# Mutating a minibinder against a Clostridium helix-turn-helix domain protein

The target is a helix-turn-helix domain protein from Clostridium.

Target sequence: MKKGEKLRLLRENKKLTREALGNEINYSPQMIYKIEVGEKEPSLKFLNTVIKYFEVPVSFFIDEVFDELFNDIRSKDLEDIIINKADLEYRGKILSREEREFILDSINKSLELYYKHININK

Starting minibinder sequence: PPELRLTRREANRLLRDFVAPQLEIEDAFAEDSPAGRRMTPEDRAAFEAAMREARVRFLEFLLEHLSDEDEEEEEEEAQ

This is the structural model for those sequences.
Amino acid sequence: MKKGEKLRLLRENKKLTREALGNEINYSPQMIYKIEVGEKEPSLKFLNTVIKYFEVPVSFFIDEVFDELFNDIRSKDLEDIIINKADLEYRGKILSREEREFILDSINKSLELYYKHININK
Amino acid sequence: PPELRLTRREANRLLRDFVAPQLEIEDAFAEDSPAGRRMTPEDRAAFEAAMREARVRFLEFLLEHLSDEDEEEEEEEAQ
Repeated sequence: MKKGEKLRLLRENKKLTREALGNEINYSPQMIYKIEVGEKEPSLKFLNTVIKYFEVPVSFFIDEVFDELFNDIRSKDLEDIIINKADLEYRGKILSREEREFILDSINKSLELYYKHININK
Repeated sequence: PPELRLTRREANRLLRDFVAPQLEIEDAFAEDSPAGRRMTPEDRAAFEAAMREARVRFLEFLLEHLSDEDEEEEEEEAQ
């Protein structure tokens, strides 16, 4: 069960709307929705607030927190590394989101031309 | 008590630095490894419990020491 699904379970078990929960923990209902459906990763501060409000142990989220981190470290997918890896550096400078997107687009274009040239179907 | 306050960036870096050796240890004792093949089911259960306990205690430490300034830094980075 993902972190967002666990949050939704906790909220619904207390019969709270997203607006009501948001008022209690000082987050917008839109933020809560995005986290529940997986569009946004909850920050450590958000998780800490949820843990304290619902009075659940830190271990309630532990597997989902570390499974994501394990997958991130084990990822060999170039797109995932370029876009999602924290603090990715080039020559000692952390790359901005714009720089990462430009690099990825350049790679995609180059690979597209290469595969078209050699006519490989993948 | 020590006034260790971690920014969001620092806490995420510490998480990565903690996870990498955990993966190395888990790989060293994987079921198909020489060391893992020598483990009884009881040894494996104890190993997995110890590894999970370490993760819980580490996350508890990080959450206890997060800075109140995380939201401000998060907003600046988002813009």

All structures and binding effects described here are computed predictions, and none has been measured in an experiment.

Mutant 1. The binder mutations E26→Y and E71→D together rank better than the starting design. In helix 1, Y26 brushes target F70 and R74, where glutamate grazes only F70. In the binder's tail, the shorter D71 trades packing on target K45 for a hydrogen bond to target S43, while binder D68 gains a backbone hydrogen bond to target K45. These bonds may steady the tail, though neither mutation is tested alone. This mutant becomes the incumbent, the design on which further mutations are made.

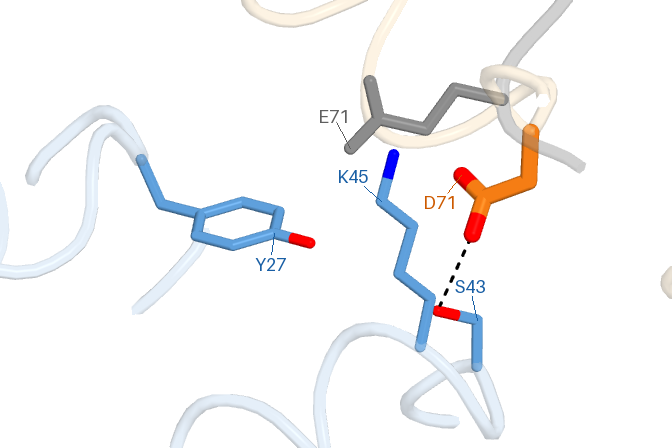
E71→D near target Y27, S43 and K45, with the old side chain in gray, the new one in orange and target residues in blue. Throughout, dashed lines are the polar contacts of just the one model drawn; the text goes by what most predictions agree on, which may be fewer bonds.

Mutant 2. R16→E with R52→G is predicted to be strongly deleterious. In the incumbent, R16 in helix 1 forms a salt bridge with target D87, and R52 in helix 3 forms another with target D63. Glutamate would bring like charges together, while glycine removes a side chain and tends to loosen a helix. Either could matter, but the mutant has no reliable bound structure to inspect. The incumbent stays.

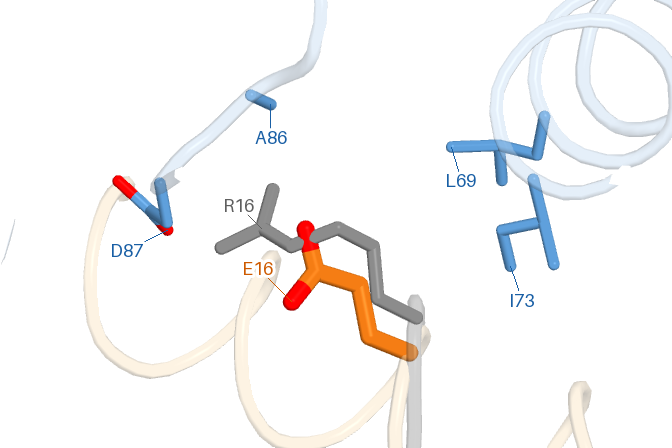
R16→E overlaid on the incumbent's pose, with target L69, I73, A86 and D87.

Mutant 3. Combining L15→I, R55→K, D70→G and E73→K ranks far worse, and no convincing complex emerges. The incumbent's L15 rests against target L44, F66 and L69, and its R55 lies along target I62, F66 and F70. Isoleucine branches closer to the backbone and lysine lacks arginine's flat tip, so even these conservative changes might spoil the fit. In the tail, D70 has no lasting contact, but K73 would put a positive charge beside target K40. All four are discarded.

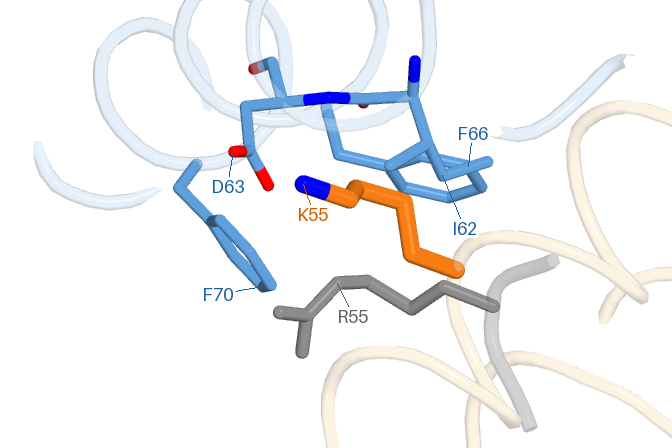
R55→K overlaid on the incumbent's pose, with target I62, D63, F66 and F70.

Mutant 4. Y26→H and L63→K are predicted to diminish binding sharply. Binder Y26 has only glancing contacts to lose, whereas L63 in helix 3 sits against target L44, N48 and V58. A charge in that largely nonpolar spot seems the likelier problem, although the mutant cannot be placed confidently enough to check. Neither mutation is kept.

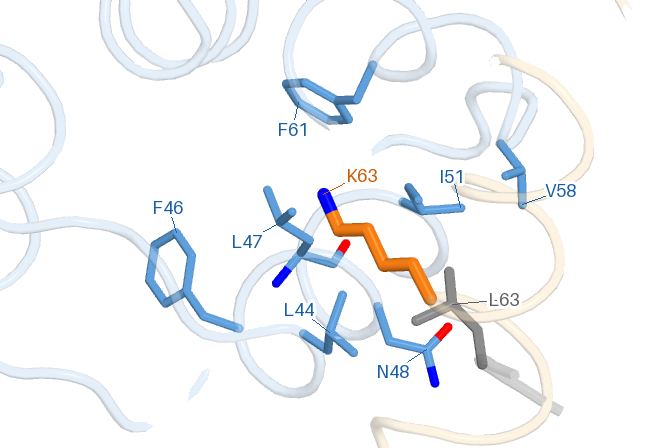
L63→K overlaid on the incumbent's pose, with target L44, N48, V58 and their neighbors.

Mutant 5. With L15→Y, L59→F, E76→R and E77→Q, the design ranks far worse and its binding mode becomes uncertain. Both binder leucines occupy hydrophobic sites, L15 against target L44, F66 and L69, and L59 against target V58, I62 and V65. Aromatic rings may be too bulky there. The tail also loses negative charge at E76, which has no stable partner, and at E77, which touches target M31. The incumbent is retained.

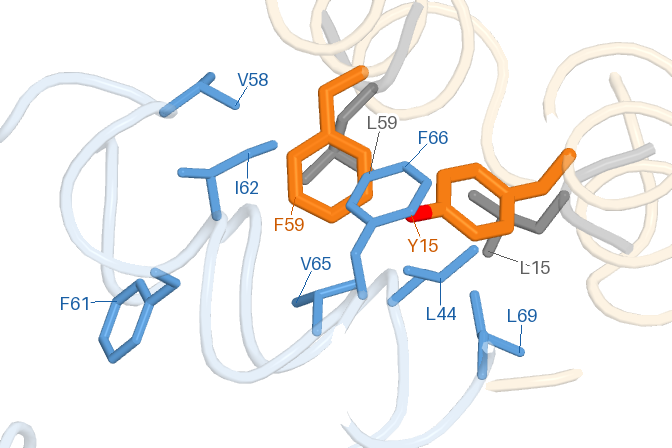
L59→F and L15→Y overlaid on the incumbent's pose, with target L44, V58, F61, I62, V65, F66 and L69.

Mutant 6. The pair R55→E and E73→K is predicted to be highly deleterious and is dropped. Although charged, binder R55 uses its long side chain to cover nonpolar target I62, F66 and F70, which the shorter glutamate would probably do poorly. Binder K73 could also repel target K40, against which E73 rests. With no dependable model of the complex, both explanations remain open.

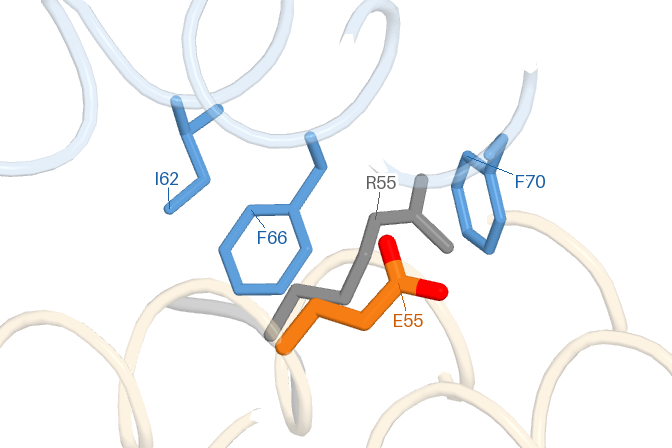
R55→E overlaid on the incumbent's pose, with target I62, F66 and F70.

Mutant 7. V19→D, E60→A, E73→Q and E76→R together rank far worse, leaving no credible bound arrangement. Binder V19 nestles among target F66, L69, F70 and I73, where burying an aspartate would be expected to cost a great deal. The other mutations alter E60, which leans on target V58, E73 beside target K40, and the unengaged E76, so position 19 is only the leading suspect. The incumbent stands.

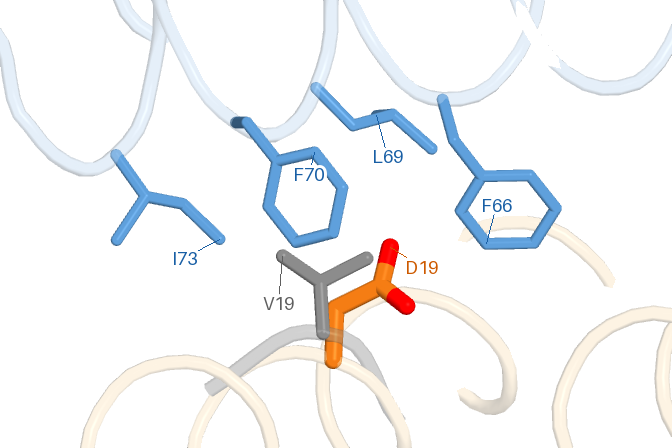
V19→D overlaid on the incumbent's pose, with target F66, L69, F70 and I73.

Mutant 8. The set L15→S, R52→M, L66→G and D71→T is predicted to diminish binding. Of leucine's contacts with target L44, F66 and L69, S15 keeps just a trace of the last. M52 meets target I62 but gives up the salt bridge to target D63. G66 only skims target L44, where leucine covers both it and K45, and T71 swaps the hydrogen bond to target S43 for packing on target K45. Elsewhere, binder F58 reaches target F66, but V56 leaves target S59 and D68 loses its bond to target K45. The lost packing and polar bonds plausibly outweigh the gains, and the set is rejected.

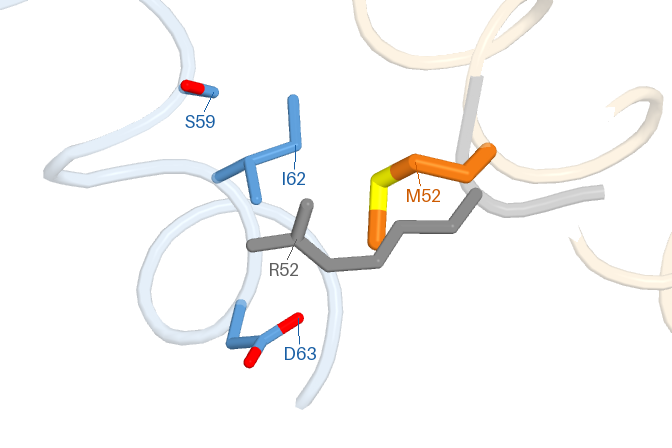
R52→M with target S59, I62 and D63.

Mutant 9. R9→E plus E73→D is predicted to be neutral. Position 9 in helix 1 has no persistent target contact with either charge, which may explain its tolerance. The shorter D73 no longer reaches target K40, while binder D71 picks up a hydrogen bond to target Y27. These tail contacts may offset each other or simply matter little. The incumbent is unchanged.

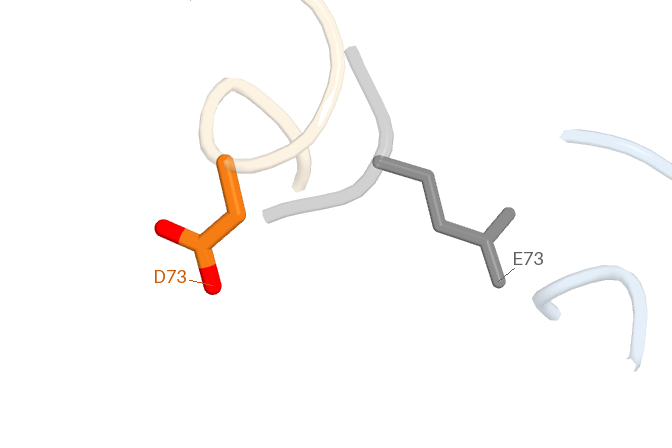
E73→D with the old binder overlaid on the new pose and no target residue near enough to draw.

Mutant 10. A design carrying D27→Y and E73→W ranks far worse and is set aside. Binder D27 in helix 1 forms a salt bridge with target R74 that tyrosine cannot reproduce. Tryptophan likewise replaces an acid next to a base, target K40, with a large neutral ring. Poorer charge matching is a reasonable guess, but the mutant's position on the target is unresolved.

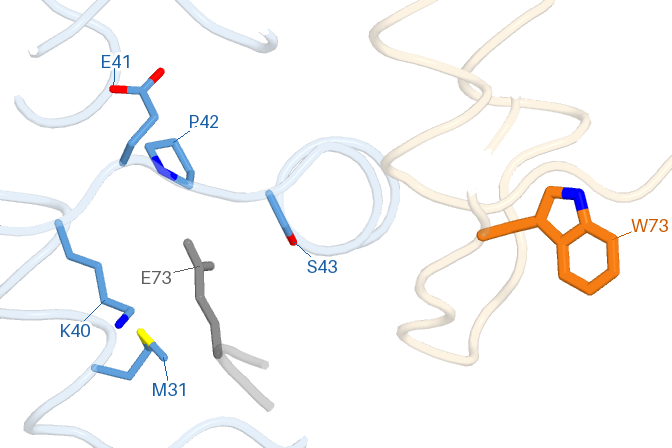
E73→W overlaid on the incumbent's pose, with target M31, K40, E41, P42 and S43.

Mutant 11. V56→S and D71→Q are predicted to diminish binding greatly, with no trustworthy placement of the binder. V56 in helix 3 presses against target S59 and I62, and serine would offer less nonpolar surface there. The longer glutamine might also miss the hydrogen bond that D71 makes to target S43. The two effects cannot be separated, and the incumbent remains.

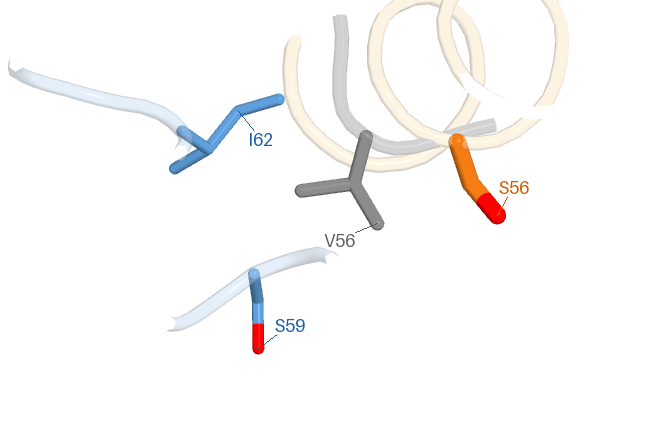
V56→S overlaid on the incumbent's pose, with target S59 and I62.

Mutant 12. A design carrying R16→S and V19→A ranks far better. S16 gives up the salt bridge to target D87 and lightly touches target L69 and I73. A19 still sits against target F66, L69 and F70 but no longer reaches I73, and binder L63 loses contact with target V58. These contacts do not explain the gain. Smaller side chains might let helix 1 settle more comfortably, and alanine favors a helix more than valine does. Both mutations pass into the new incumbent.

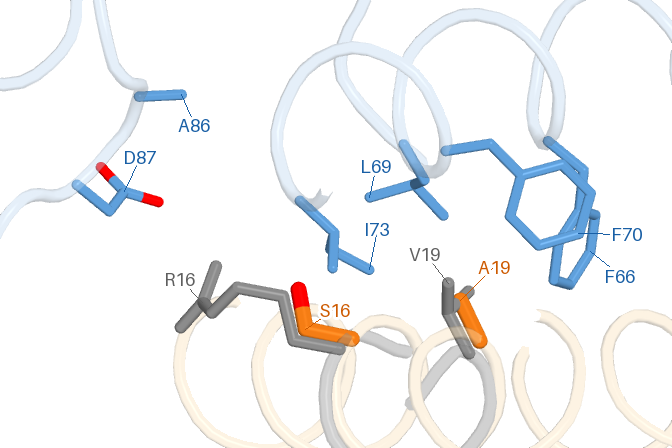
V19→A and R16→S with target F66, L69, F70, I73, A86 and D87.

Mutant 13. R55→T with E77→M is predicted to be severely deleterious, and the complex is no longer well defined. Threonine is short, branched and a modest helix former, so it is unlikely to span target I62, F66 and F70 as R55 does. Binder E77 has no regular contact in this incumbent, which points toward position 55 without isolating it. Neither mutation carries forward.

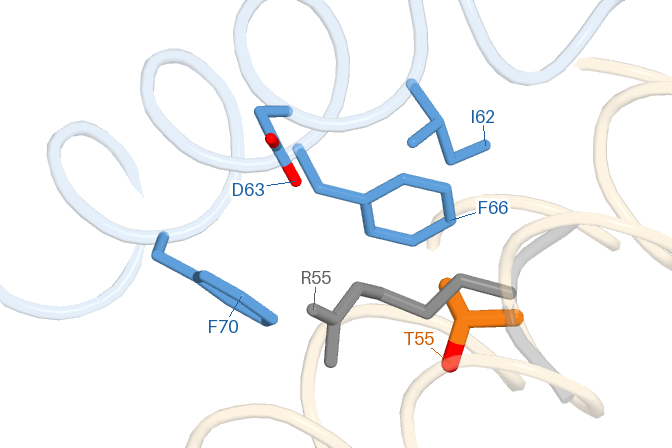
R55→T overlaid on the incumbent's pose, with target I62, D63, F66 and F70.

Mutant 14. Together, L59→H and L66→F rank far worse. Histidine would put a polar ring where binder L59 fits among target V58, I62 and V65. Just past helix 3, phenylalanine would need more room than L66 takes against target L44 and K45. Both are inferences from the incumbent, which stays, since the mutant yields no reliable pose.

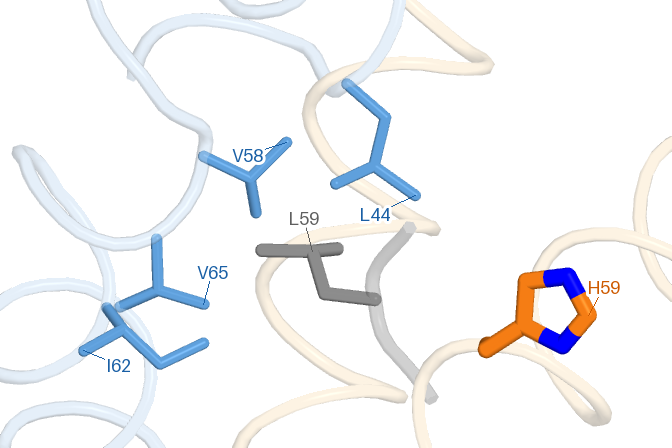
L59→H overlaid on the incumbent's pose, with target L44, V58, I62 and V65.

Mutant 15. F18→Y, R52→D, R55→F and A78→F are predicted to diminish binding steeply, leaving the new contacts unknown. In the incumbent, R52 hydrogen-bonds to the backbone of target S59, lies on I62 and pairs with D63, an acid that aspartate would probably repel. F55 replaces a flexible side chain with a rigid ring, Y18 adds a hydroxyl near target F66, and F78 adds bulk at an unengaged tail position. Several of these could contribute, and none is adopted.

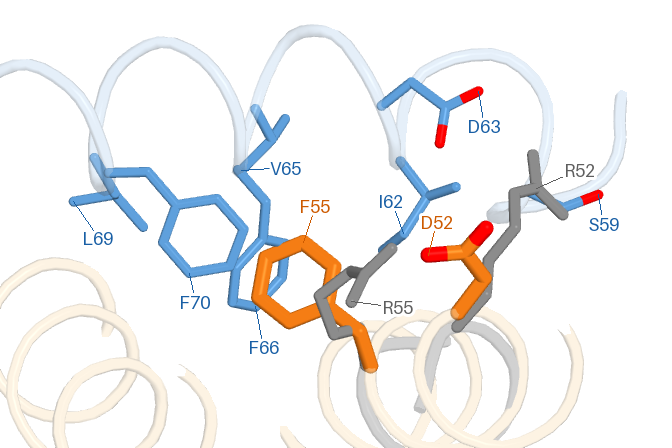
R55→F and R52→D overlaid on the incumbent's pose, with target S59, I62, D63, F66, F70 and their neighbors.

Mutant 16. The combination R8→Q, Y26→L, V56→I and E74→D is predicted to boost binding. Where R8 in helix 1 has no steady partner, Q8 rests on target L44 and hydrogen-bonds to the backbone of target K45. L26 turns a glancing touch on target F70 into packing, and I56 keeps valine's contacts with target S59 and I62 using a larger side chain. Meanwhile, D74 loses the hydrogen bond from E74 to target S43, and binder R55 leaves target F70. A closer fit along the helices may outweigh those losses, though no single mutation can be credited. This becomes the incumbent.

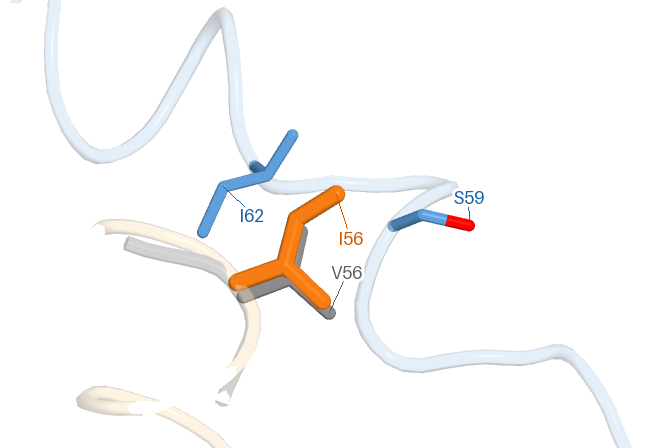
V56→I with target S59 and I62.

Mutant 17. With R55→H and L63→K, the design ranks far worse and cannot be positioned with confidence. Histidine may lack the reach of R55 across target I62 and F66. Binder L63 lies against target L44 and N48 and makes a backbone hydrogen bond to the latter. Lysine could in principle keep that bond, but it would bring charge to a site that appears to suit leucine. The incumbent holds.

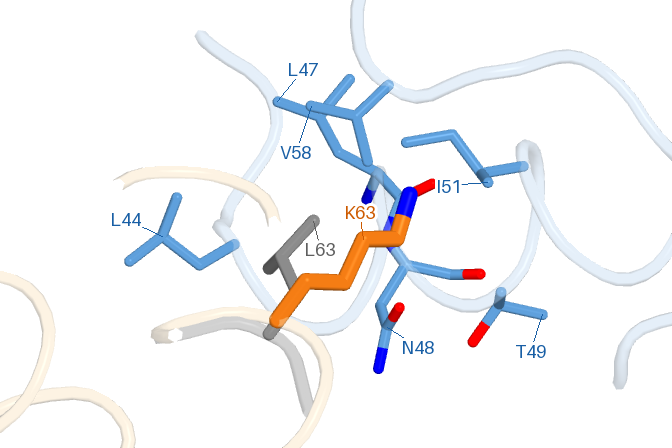
L63→K overlaid on the incumbent's pose, with target L44, L47, N48, T49, I51 and V58.

The best design overall is mutant 16, which ranks far better than the start and has a confidently predicted interface. It carries R8→Q, R16→S, V19→A, E26→L (by way of tyrosine), V56→I, E71→D and E74→D.

Final sequence: PPELRLTQREANRLLSDFAAPQLEILDAFAEDSPAGRRMTPEDRAAFEAAMREARIRFLEFLLEHLSDEDDEEDEEEAQ

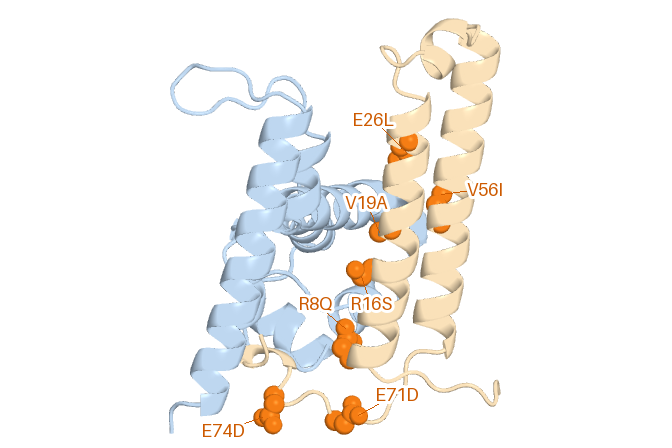
The whole final complex, with the target in pale blue, the binder in pale orange and side chains that differ from the start as orange spheres.

The predictions favor a binder that covers the target's hydrophobic surface with two helices of well-fitted side chains. In helix 1, L15, F18, A19, Q22, L23 and L26 cover target L44, F66, L69, F70 and I73, with small residues favored jointly at 16 and 19. In helix 3, aliphatic I56, L59 and L63 meet target L44, V58, I62 and V65, followed by L66 on target L44 and K45. Arginine appears best suited to binder position 55, since every mutant replacing it ranks far worse, though always alongside other mutations.

Around this core, the favored design keeps salt bridges from binder R52 to target D63 and from binder D27 to target R74, plus hydrogen bonds from binder Q8 and D68 to target K45. The salt bridge to target D87 is dispensable, and the acidic tail's contacts shift between designs. Because every mutant combines changes, the cautions are inferences: the predictions disfavor charged or polar residues at binder positions 15, 19, 56, 59 and 63, aromatic rings in place of leucines 15, 59 and 66, and loss of the charges at 27 and 52.